# Designing a minibinder for a gammaproteobacterial COQ10 START domain

The target is a coenzyme Q-binding protein COQ10 START domain-containing protein from Gammaproteobacteria.

Target sequence: MPTISRSVLVPHSAAQMYAIVNDVEHYPEFVPWCSGSEFKMLADNQKQATLHFSRGTIKTAFTTRNTLTEGEIIAMQLLDGPFKQLHGAWTFTDIDDIGSRVELALQFELSNPMLKIALEAFFNQLCDRMVSSFVERARQLY

Starting binder: EKKKKKIKKYIIKYYKNGKKKKAKMEIEEEYDENGKKAFPREAELELYDDDDNLLEIYFLFAYDEEKSEKLFKILKEIMKDFLEKD

The predicted pose of the binder on its target:
Amino acid sequence: MPTISRSVLVPHSAAQMYAIVNDVEHYPEFVPWCSGSEFKMLADNQKQATLHFSRGTIKTAFTTRNTLTEGEIIAMQLLDGPFKQLHGAWTFTDIDDIGSRVELALQFELSNPMLKIALEAFFNQLCDRMVSSFVERARQLY
Amino acid sequence: EKKKKKIKKYIIKYYKNGKKKKAKMEIEEEYDENGKKAFPREAELELYDDDDNLLEIYFLFAYDEEKSEKLFKILKEIMKDFLEKD
Repeated sequence: MPTISRSVLVPHSAAQMYAIVNDVEHYPEFVPWCSGSEFKMLADNQKQATLHFSRGTIKTAFTTRNTLTEGEIIAMQLLDGPFKQLHGAWTFTDIDDIGSRVELALQFELSNPMLKIALEAFFNQLCDRMVSSFVERARQLY
Repeated sequence: EKKKKKIKKYIIKYYKNGKKKKAKMEIEEEYDENGKKAFPREAELELYDDDDNLLEIYFLFAYDEEKSEKLFKILKEIMKDFLEKD
């Protein structure tokens, strides 16, 4: 099962970075290729989020159920999208008073094994671009 | 005027069981207008397994010298711990 693991060390608190990553309704403003977003609260600590991405002629959407632990974890489970399944989490950990570590860990199963190499490469690039955009958003806001 | 330097390092460690680990670190340092004090403004650490599969990517972003030095020290410790474990 393919995995993605990314960590970011930033001079912002875990709470600050959590707020940015959890702000899915504003992703179209700063997340590259993100053309739209929708969400609804399923419970006090659960959000269903749909993100639309468009790159050239390719258009796709991901719907996840996000289970929230304020300032610490955004756990994600794919409900609908181009993968057979996807789950994982963003985690946020303060580093004393100097910054935080933001981690992304995903596991996913591909719908079409013939597209494995291309789809994995694209998704890895998307995750890297999202990480960079969250950091830049934090720099601008804080 | 600010000066920036890019440094790229590769470290490969071989183990007794015949396995290896590789780390690639890319660092962008910034100097003040007097050429004094370089600190990492951005860094990227890539960790690879025995088959050269990418396992993890760590990014570092910092805006000032004090925080950069502290965060970069943590990044280097992450690399060291990875390379020293079987």

Every structure and outcome here comes from computer prediction, and none from laboratory measurement.

## The pairing strand and its neighboring helix

The first variant combines Phe59Tyr, Phe61Leu and Tyr63Arg in the binder. Both phenylalanines sit on a strand that pairs with the target's sheet: Phe59 touches target Val8 and Val131, and Phe61 touches Val8 and Val135. Tyr63, in the following loop, lies against target Pro11, His12 and Arg139 and hydrogen-bonds to His12.

Together, the edits are predicted to impair binding. The backbone pairing survives, but Tyr59 loses Val131, Leu61 loses Val8, and Arg63 gives up the tyrosine's contacts while placing a positive charge near Arg139. Repulsion is a plausible cause, though the edits cannot be separated here.

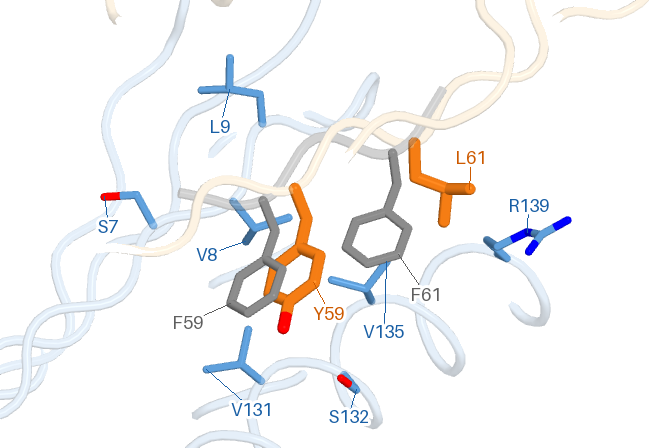
Phe59Tyr and Phe61Leu near target Val8, Val131 and Val135, with old side chains in gray, new ones in orange and target residues in blue. Throughout, dashed lines are the polar contacts of just the one model drawn; the text follows the consensus of the predictions, so the two can differ.

Next come Ile57Val, Leu60Phe and Leu75Val. Binder Ile57 makes backbone hydrogen bonds to target Ser5 and Ser7 and rests against Arg6, while Leu60 on the strand and Leu75 on the helix both touch target Leu9. The set is predicted to be very harmful, and the binder has no reliable placement. Reshaping both leucines may spoil the fit around Leu9, but there are no trustworthy contacts to confirm it.

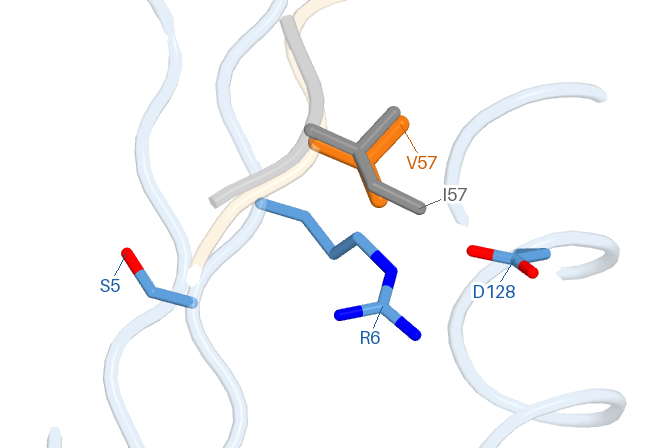
Ile57Val with target Ser5, Arg6 and Asp128.

Leu71Ile alters a single residue in the binder's helix, one that touches target Val10, Pro11 and Ile98. It is predicted to impair binding severely, leaving the arrangement of the complex uncertain. Isoleucine is just as large and greasy as leucine, so shape is the likely issue: it branches next to the backbone, which suits a helix less well and moves bulk away from the side chain's tip.

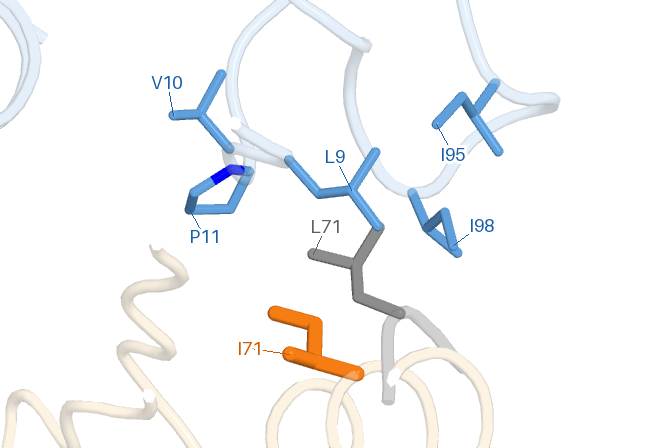
Leu71Ile among target Leu9, Val10, Pro11, Ile95 and Ile98.

Back on the strand, Phe61Ala removes the binder ring that touches target Val8 and Val135. This is predicted to be harmless, and the starting design remains the reference. Ala61 keeps the backbone bond to Leu9, although the ring's contacts vanish, as does the hydrogen bond from Tyr63 to His12. The backbone at position 61 seems to matter more than a large side chain.

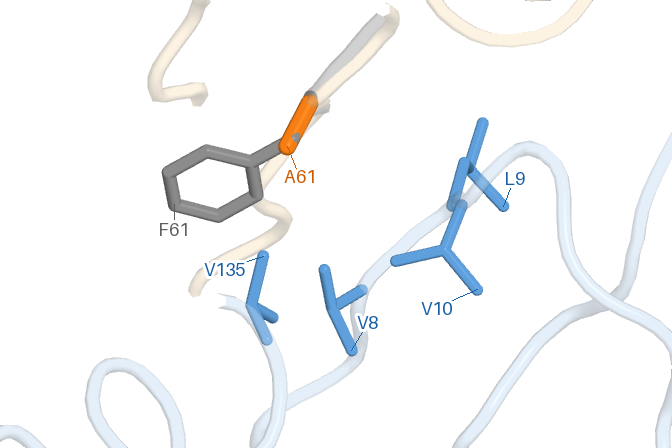
Phe61Ala with target Val8, Leu9, Val10 and Val135.

Another variant brings together Phe59Lys, Lys67Arg and Leu71Gln. In the reference, Phe59 touches target Val8 and Val131, the helix residue Lys67 leans on Pro11, and Leu71 meets Val10, Pro11 and Ile98. The combination is predicted to be very harmful, and no dependable complex emerges. Putting charged or polar groups against these hydrophobic patches is probably costly, although no single edit can be blamed.

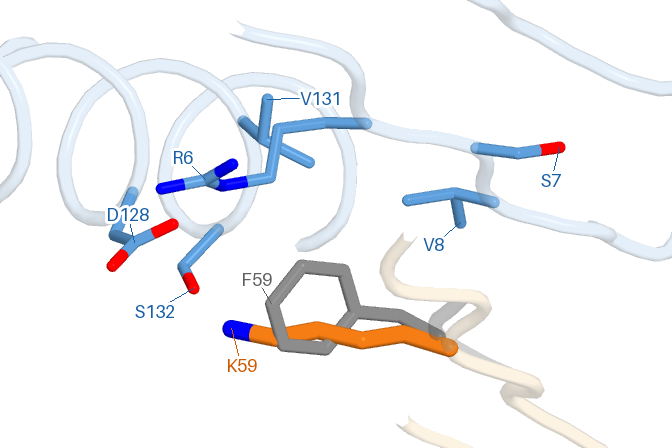
Phe59Lys near target Val8, Asp128 and Val131.

Leu55Arg changes the start of the binder's strand, where leucine only grazes target Ser5. The edit is predicted to be harmless, but it is not kept. Arginine grazes Ser5 in the same way, suggesting that this position lies too far out for its charge to matter.

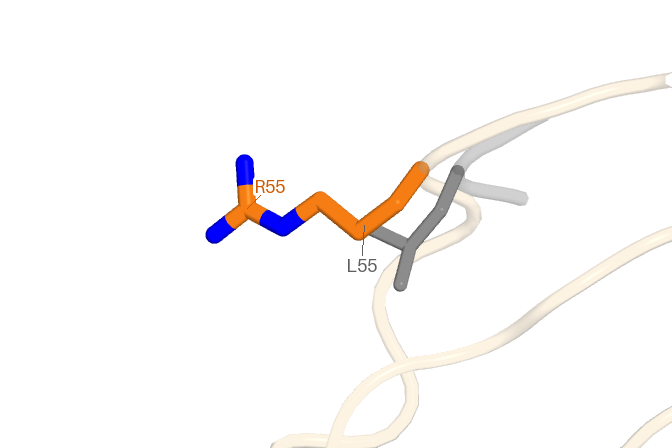
Leu55Arg, with no target residue near enough to draw.

Phe59Tyr now appears alone, adding a hydroxyl to the binder ring that touches target Val8 and Val131. It is predicted to improve binding, and this variant becomes the reference. Tyr59 holds on to Val8 and the backbone bonds to Ser7 and Leu9. Its contact with Val131 drops out in this model, but it gains a hydrogen bond to Asp128.

That bond is the likely benefit, since tyrosine can cover a hydrophobic patch while reaching a carboxylate at its border. The bond was absent when the same edit came with Phe61Leu and Tyr63Arg, so companion edits can apparently mask a useful change.

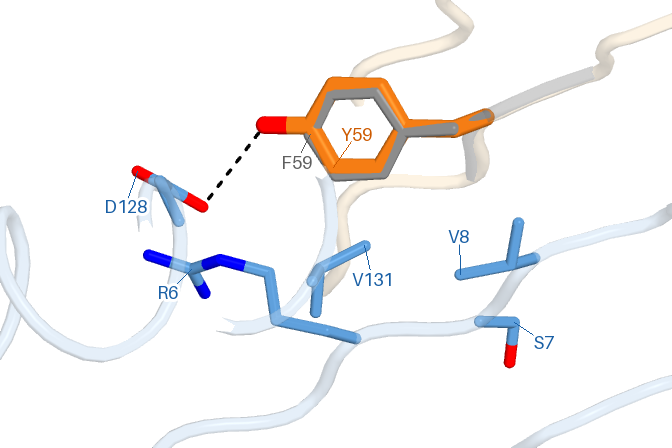
Phe59Tyr with target Ser7, Val8, Asp128 and Val131.

Leu75Pro replaces a leucine in the binder's helix that touches target Leu9. The edit is predicted to impair binding greatly, and the binder cannot be placed with confidence. Proline lacks the backbone NH that a helix relies on, so it probably distorts the helix as well as removing the leucine's reach.

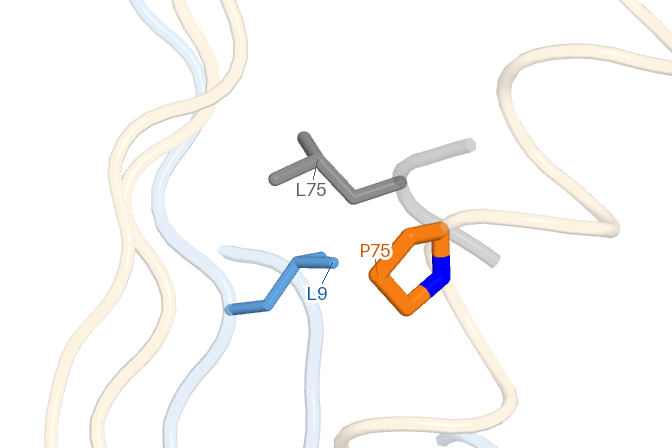
Leu75Pro beside target Leu9.

Gly35Asp, Tyr58His and Phe61Val are tried together. Binder Gly35 lies in a loop with no lasting target contact. On the strand, Tyr58 touches target Ser7 and hydrogen-bonds to Arg101, while Phe61 touches Val8, Val10 and Val135 in the current reference. The trio is predicted to be very helpful, and all three edits join Tyr59 in the new reference.

His58 now hydrogen-bonds to Ser7, and binder Ile78 settles against Arg101. Val61 keeps Val135 and the backbone bond to Leu9, Leu60 loses its contact with Leu9, and Asp35 makes no steady contact. The smaller side chains may let the binder seat more comfortably, and valine is well suited to a strand. None of the three is tested alone, so the credit belongs to the group.

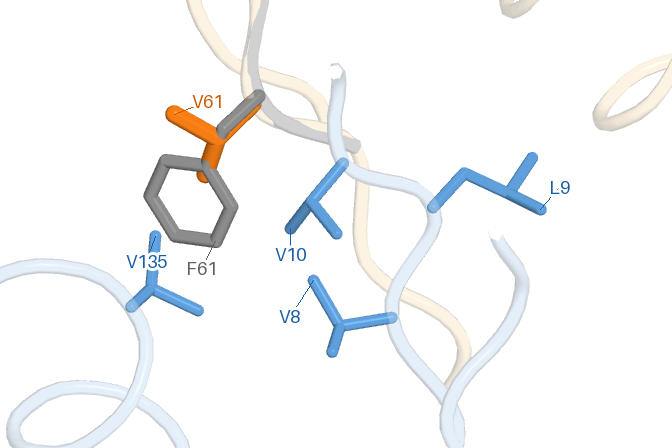
Phe61Val with target Val8, Leu9, Val10 and Val135.

## The helix face and the loop before it

The next variant carries Leu55Lys, Leu71Phe and Lys85Ser. Binder Leu55 brushes target Ser5, Leu71 now touches Leu9, Val10 and Ile98, and Lys85, near the chain's end, has no steady partner. These edits are predicted to be harmless, and the reference stays as it is.

Lys55 and Ser85 add no contacts. Phe71 extends to Pro11 and Ile95, and Leu60 regains Leu9, but Leu75 loses Leu9 and Tyr63 no longer lies against His12. The gains and losses may simply cancel.

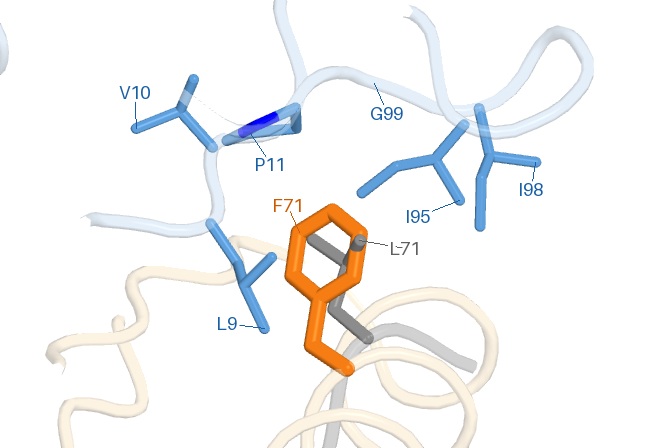
Leu71Phe among target Leu9, Val10, Pro11, Ile95 and Ile98.

Tyr63Pro, Leu71Ala and Leu75Ala shrink three binder side chains at once. Tyr63 touches target Pro11, His12 and Arg139, Leu71 touches Leu9, Val10 and Ile98, and Leu75 touches Leu9. The variant is predicted to impair binding heavily.

Pro63 and Ala71 touch only Ile98, and Ala75 loses steady contact altogether. The binder shifts, giving up the Tyr59 bond to Asp128 and the contacts of Val61 with Val135 and Ile74 with Ile95. New contacts, including a hydrogen bond from Lys67 to the backbone of target Asp97, do not compensate. Together, the three larger side chains appear to hold the whole binder in position.

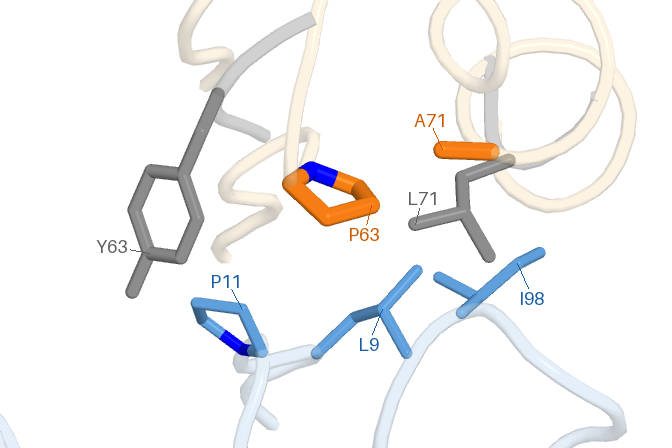
Tyr63Pro and Leu71Ala near target Leu9, Pro11 and Ile98, with the old binder laid onto the new pose.

Leu71Phe returns with Lys5Arg and Glu84Asn. Binder Lys5, on the first strand, and Glu84, at the helix's end, have no steady target contacts, whereas Leu71 meets Leu9, Val10 and Ile98. This combination is predicted to be harmless and is not carried forward. Arg5 and Asn84 stay disengaged, while Phe71 produces the same exchange of contacts as before, this time with Ile78 also leaving Arg101. Again, the ring seems to redistribute packing without strengthening it.

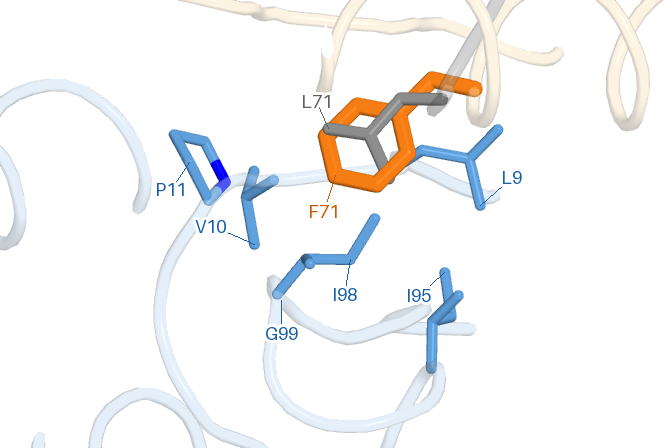
Leu71Phe with target Leu9, Val10, Pro11, Ile95, Ile98 and Gly99.

## The strand's edge and the helix

Leu55Val shortens the binder residue that skims target Ser5. Predicted binding is essentially unchanged, so leucine stays. Valine makes the same faint contact, and its preference for strands brings no evident advantage at this peripheral spot.

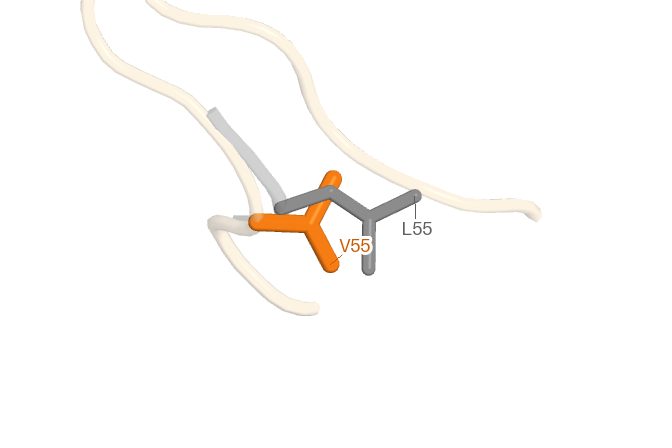
Leu55Val, with no target residue within drawing range.

Glu56Gln, Leu71Phe and Lys76Leu form the following variant. Binder Glu56 rests against target Ser5, Leu71 touches Leu9, Val10 and Ile98, and Lys76 is a helix residue without a steady partner. The edits are predicted to be harmless, and none is retained. Gln56 keeps Ser5, which suggests that this contact needs no negative charge, and Leu76 finds no partner. Phe71 again adds Pro11 and Ile95 while Leu60 replaces Leu75 against Leu9.

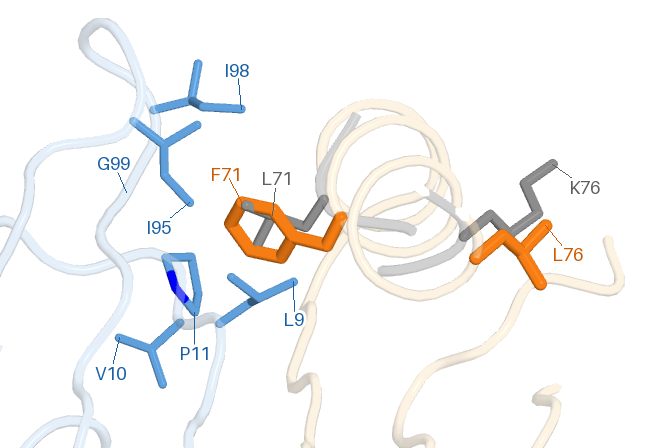
Leu71Phe and Lys76Leu, shown with target Leu9, Val10, Pro11, Ile95 and Ile98.

On its own, Leu55Lys swaps the binder's lightly touching neighbor of target Ser5 for a long, charged residue. It too is predicted to be harmless, leaving the reference in place. Lysine brushes Thr3 as well as Ser5, but such glancing contacts probably bury too little surface to count.

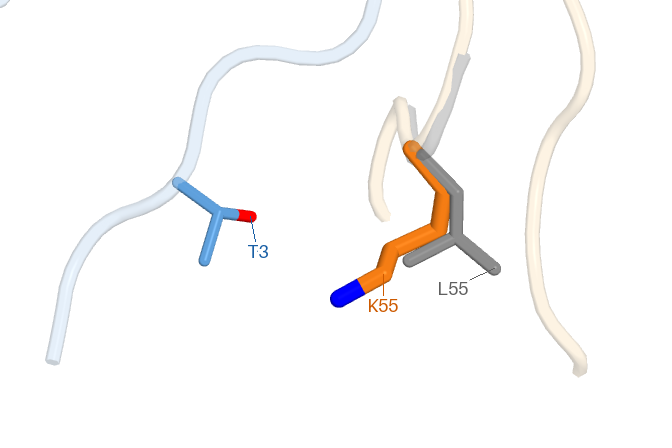
Leu55Lys beside target Thr3.

## The binder's second strand

Lys20Leu edits a binder position that has no persistent contact with the target. The change is predicted to be neutral and is not adopted. Leucine makes no steady contact either, so the added hydrophobic surface presumably has nothing on the target to cover.

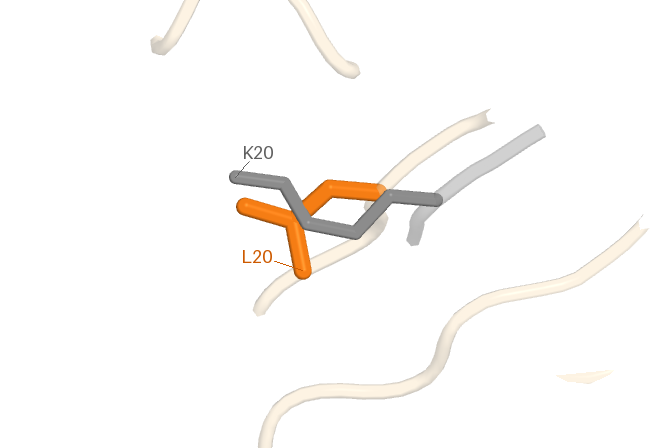
Lys20Leu, with no target residue close enough to show.

Farther along that strand, Glu28Val removes a negative charge that also lacks a steady target partner. The edit is predicted to be harmless, and the reference keeps its glutamate. Val28 stays clear of the interface, which likely explains the indifference.

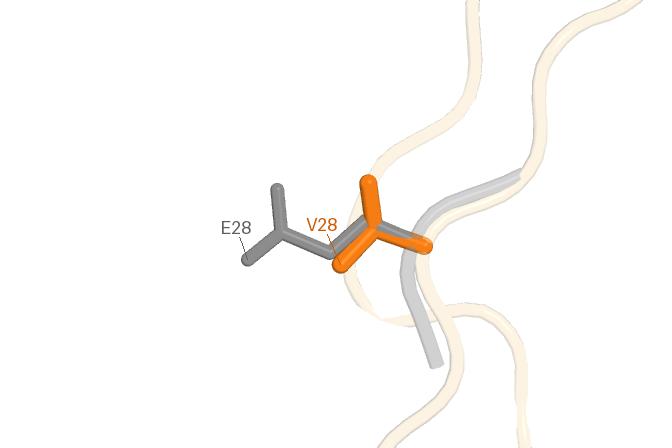
Glu28Val, with no target residue nearby to draw.

## The surface around target Leu9

Ala62Lys, Leu71His and Leu75Met change the end of the binder's pairing strand and the face of its helix. Ala62 just reaches target Pro11, Leu71 touches Leu9, Val10 and Ile98, and Leu75 touches Leu9. The set is predicted to be very harmful.

Lys62 has no steady contact and Met75 only skims Leu9, while His71 keeps the same neighbors as leucine. These modest changes do not fully explain so large a drop. A polar ring in hydrophobic surroundings may contribute, which would fit the tolerance of phenylalanine there, but the histidine is not tested alone.

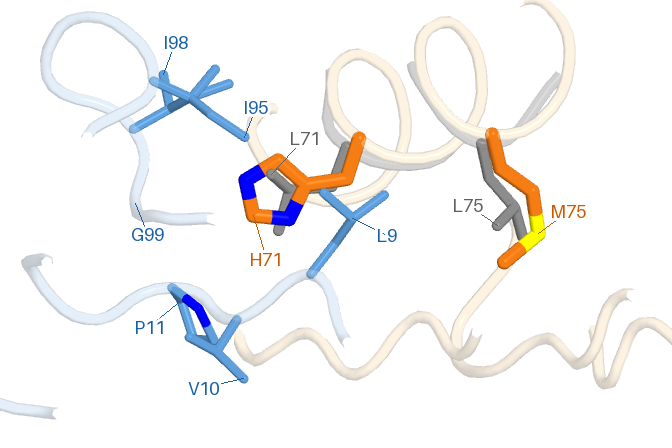
Leu71His and Leu75Met with target Leu9, Val10, Pro11, Ile95 and Ile98.

## What the target wants from a binder

The best design overall carries Gly35Asp, Tyr58His, Phe59Tyr and Phe61Val. Its interface is modelled with confidence, and it is predicted to bind far better than the starting design.

Final binder: EKKKKKIKKYIIKYYKNGKKKKAKMEIEEEYDENDKKAFPREAELELYDDDDNLLEIHYLVAYDEEKSEKLFKILKEIMKDFLEKD

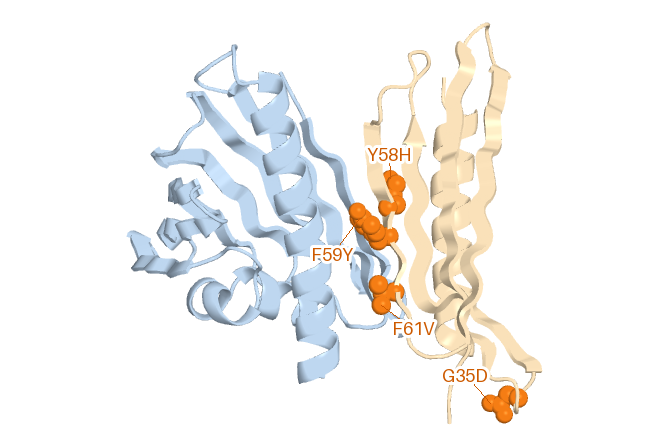
The whole final complex, with the target in pale blue, the binder in pale orange and the side chains that differ from the start as orange spheres.

The predictions favor a binder that extends the target's sheet, with the backbone of residues 57, 59 and 61 bonding to target Ser5, Ser7 and Leu9. Position 59 does best as tyrosine, which in the final model touches Val8 and Val131 and hydrogen-bonds to Asp128. Position 61 needs no ring: alanine is tolerated, and valine against Val135 is part of the most favorable combination, along with His58 bonding to Ser7. In the loop, the models favor keeping Tyr63 against Pro11, His12 and Arg139.

They also favor a hydrophobic helix face, with binder Leu71, Ile74 and Leu75 covering target Leu9, Val10, Ile95 and Ile98. Position 71 suits leucine and accepts phenylalanine without a gain, while position 75 is best left as leucine. Edits at binder positions 20, 28 and 55 make little predicted difference.

The clearest things to avoid are isoleucine at 71 and proline at 75, each predicted to be very harmful alone. Evidence from combined edits also argues against small or polar residues at 71, shorter side chains at 75, lysine at 59, and arginine or proline at 63.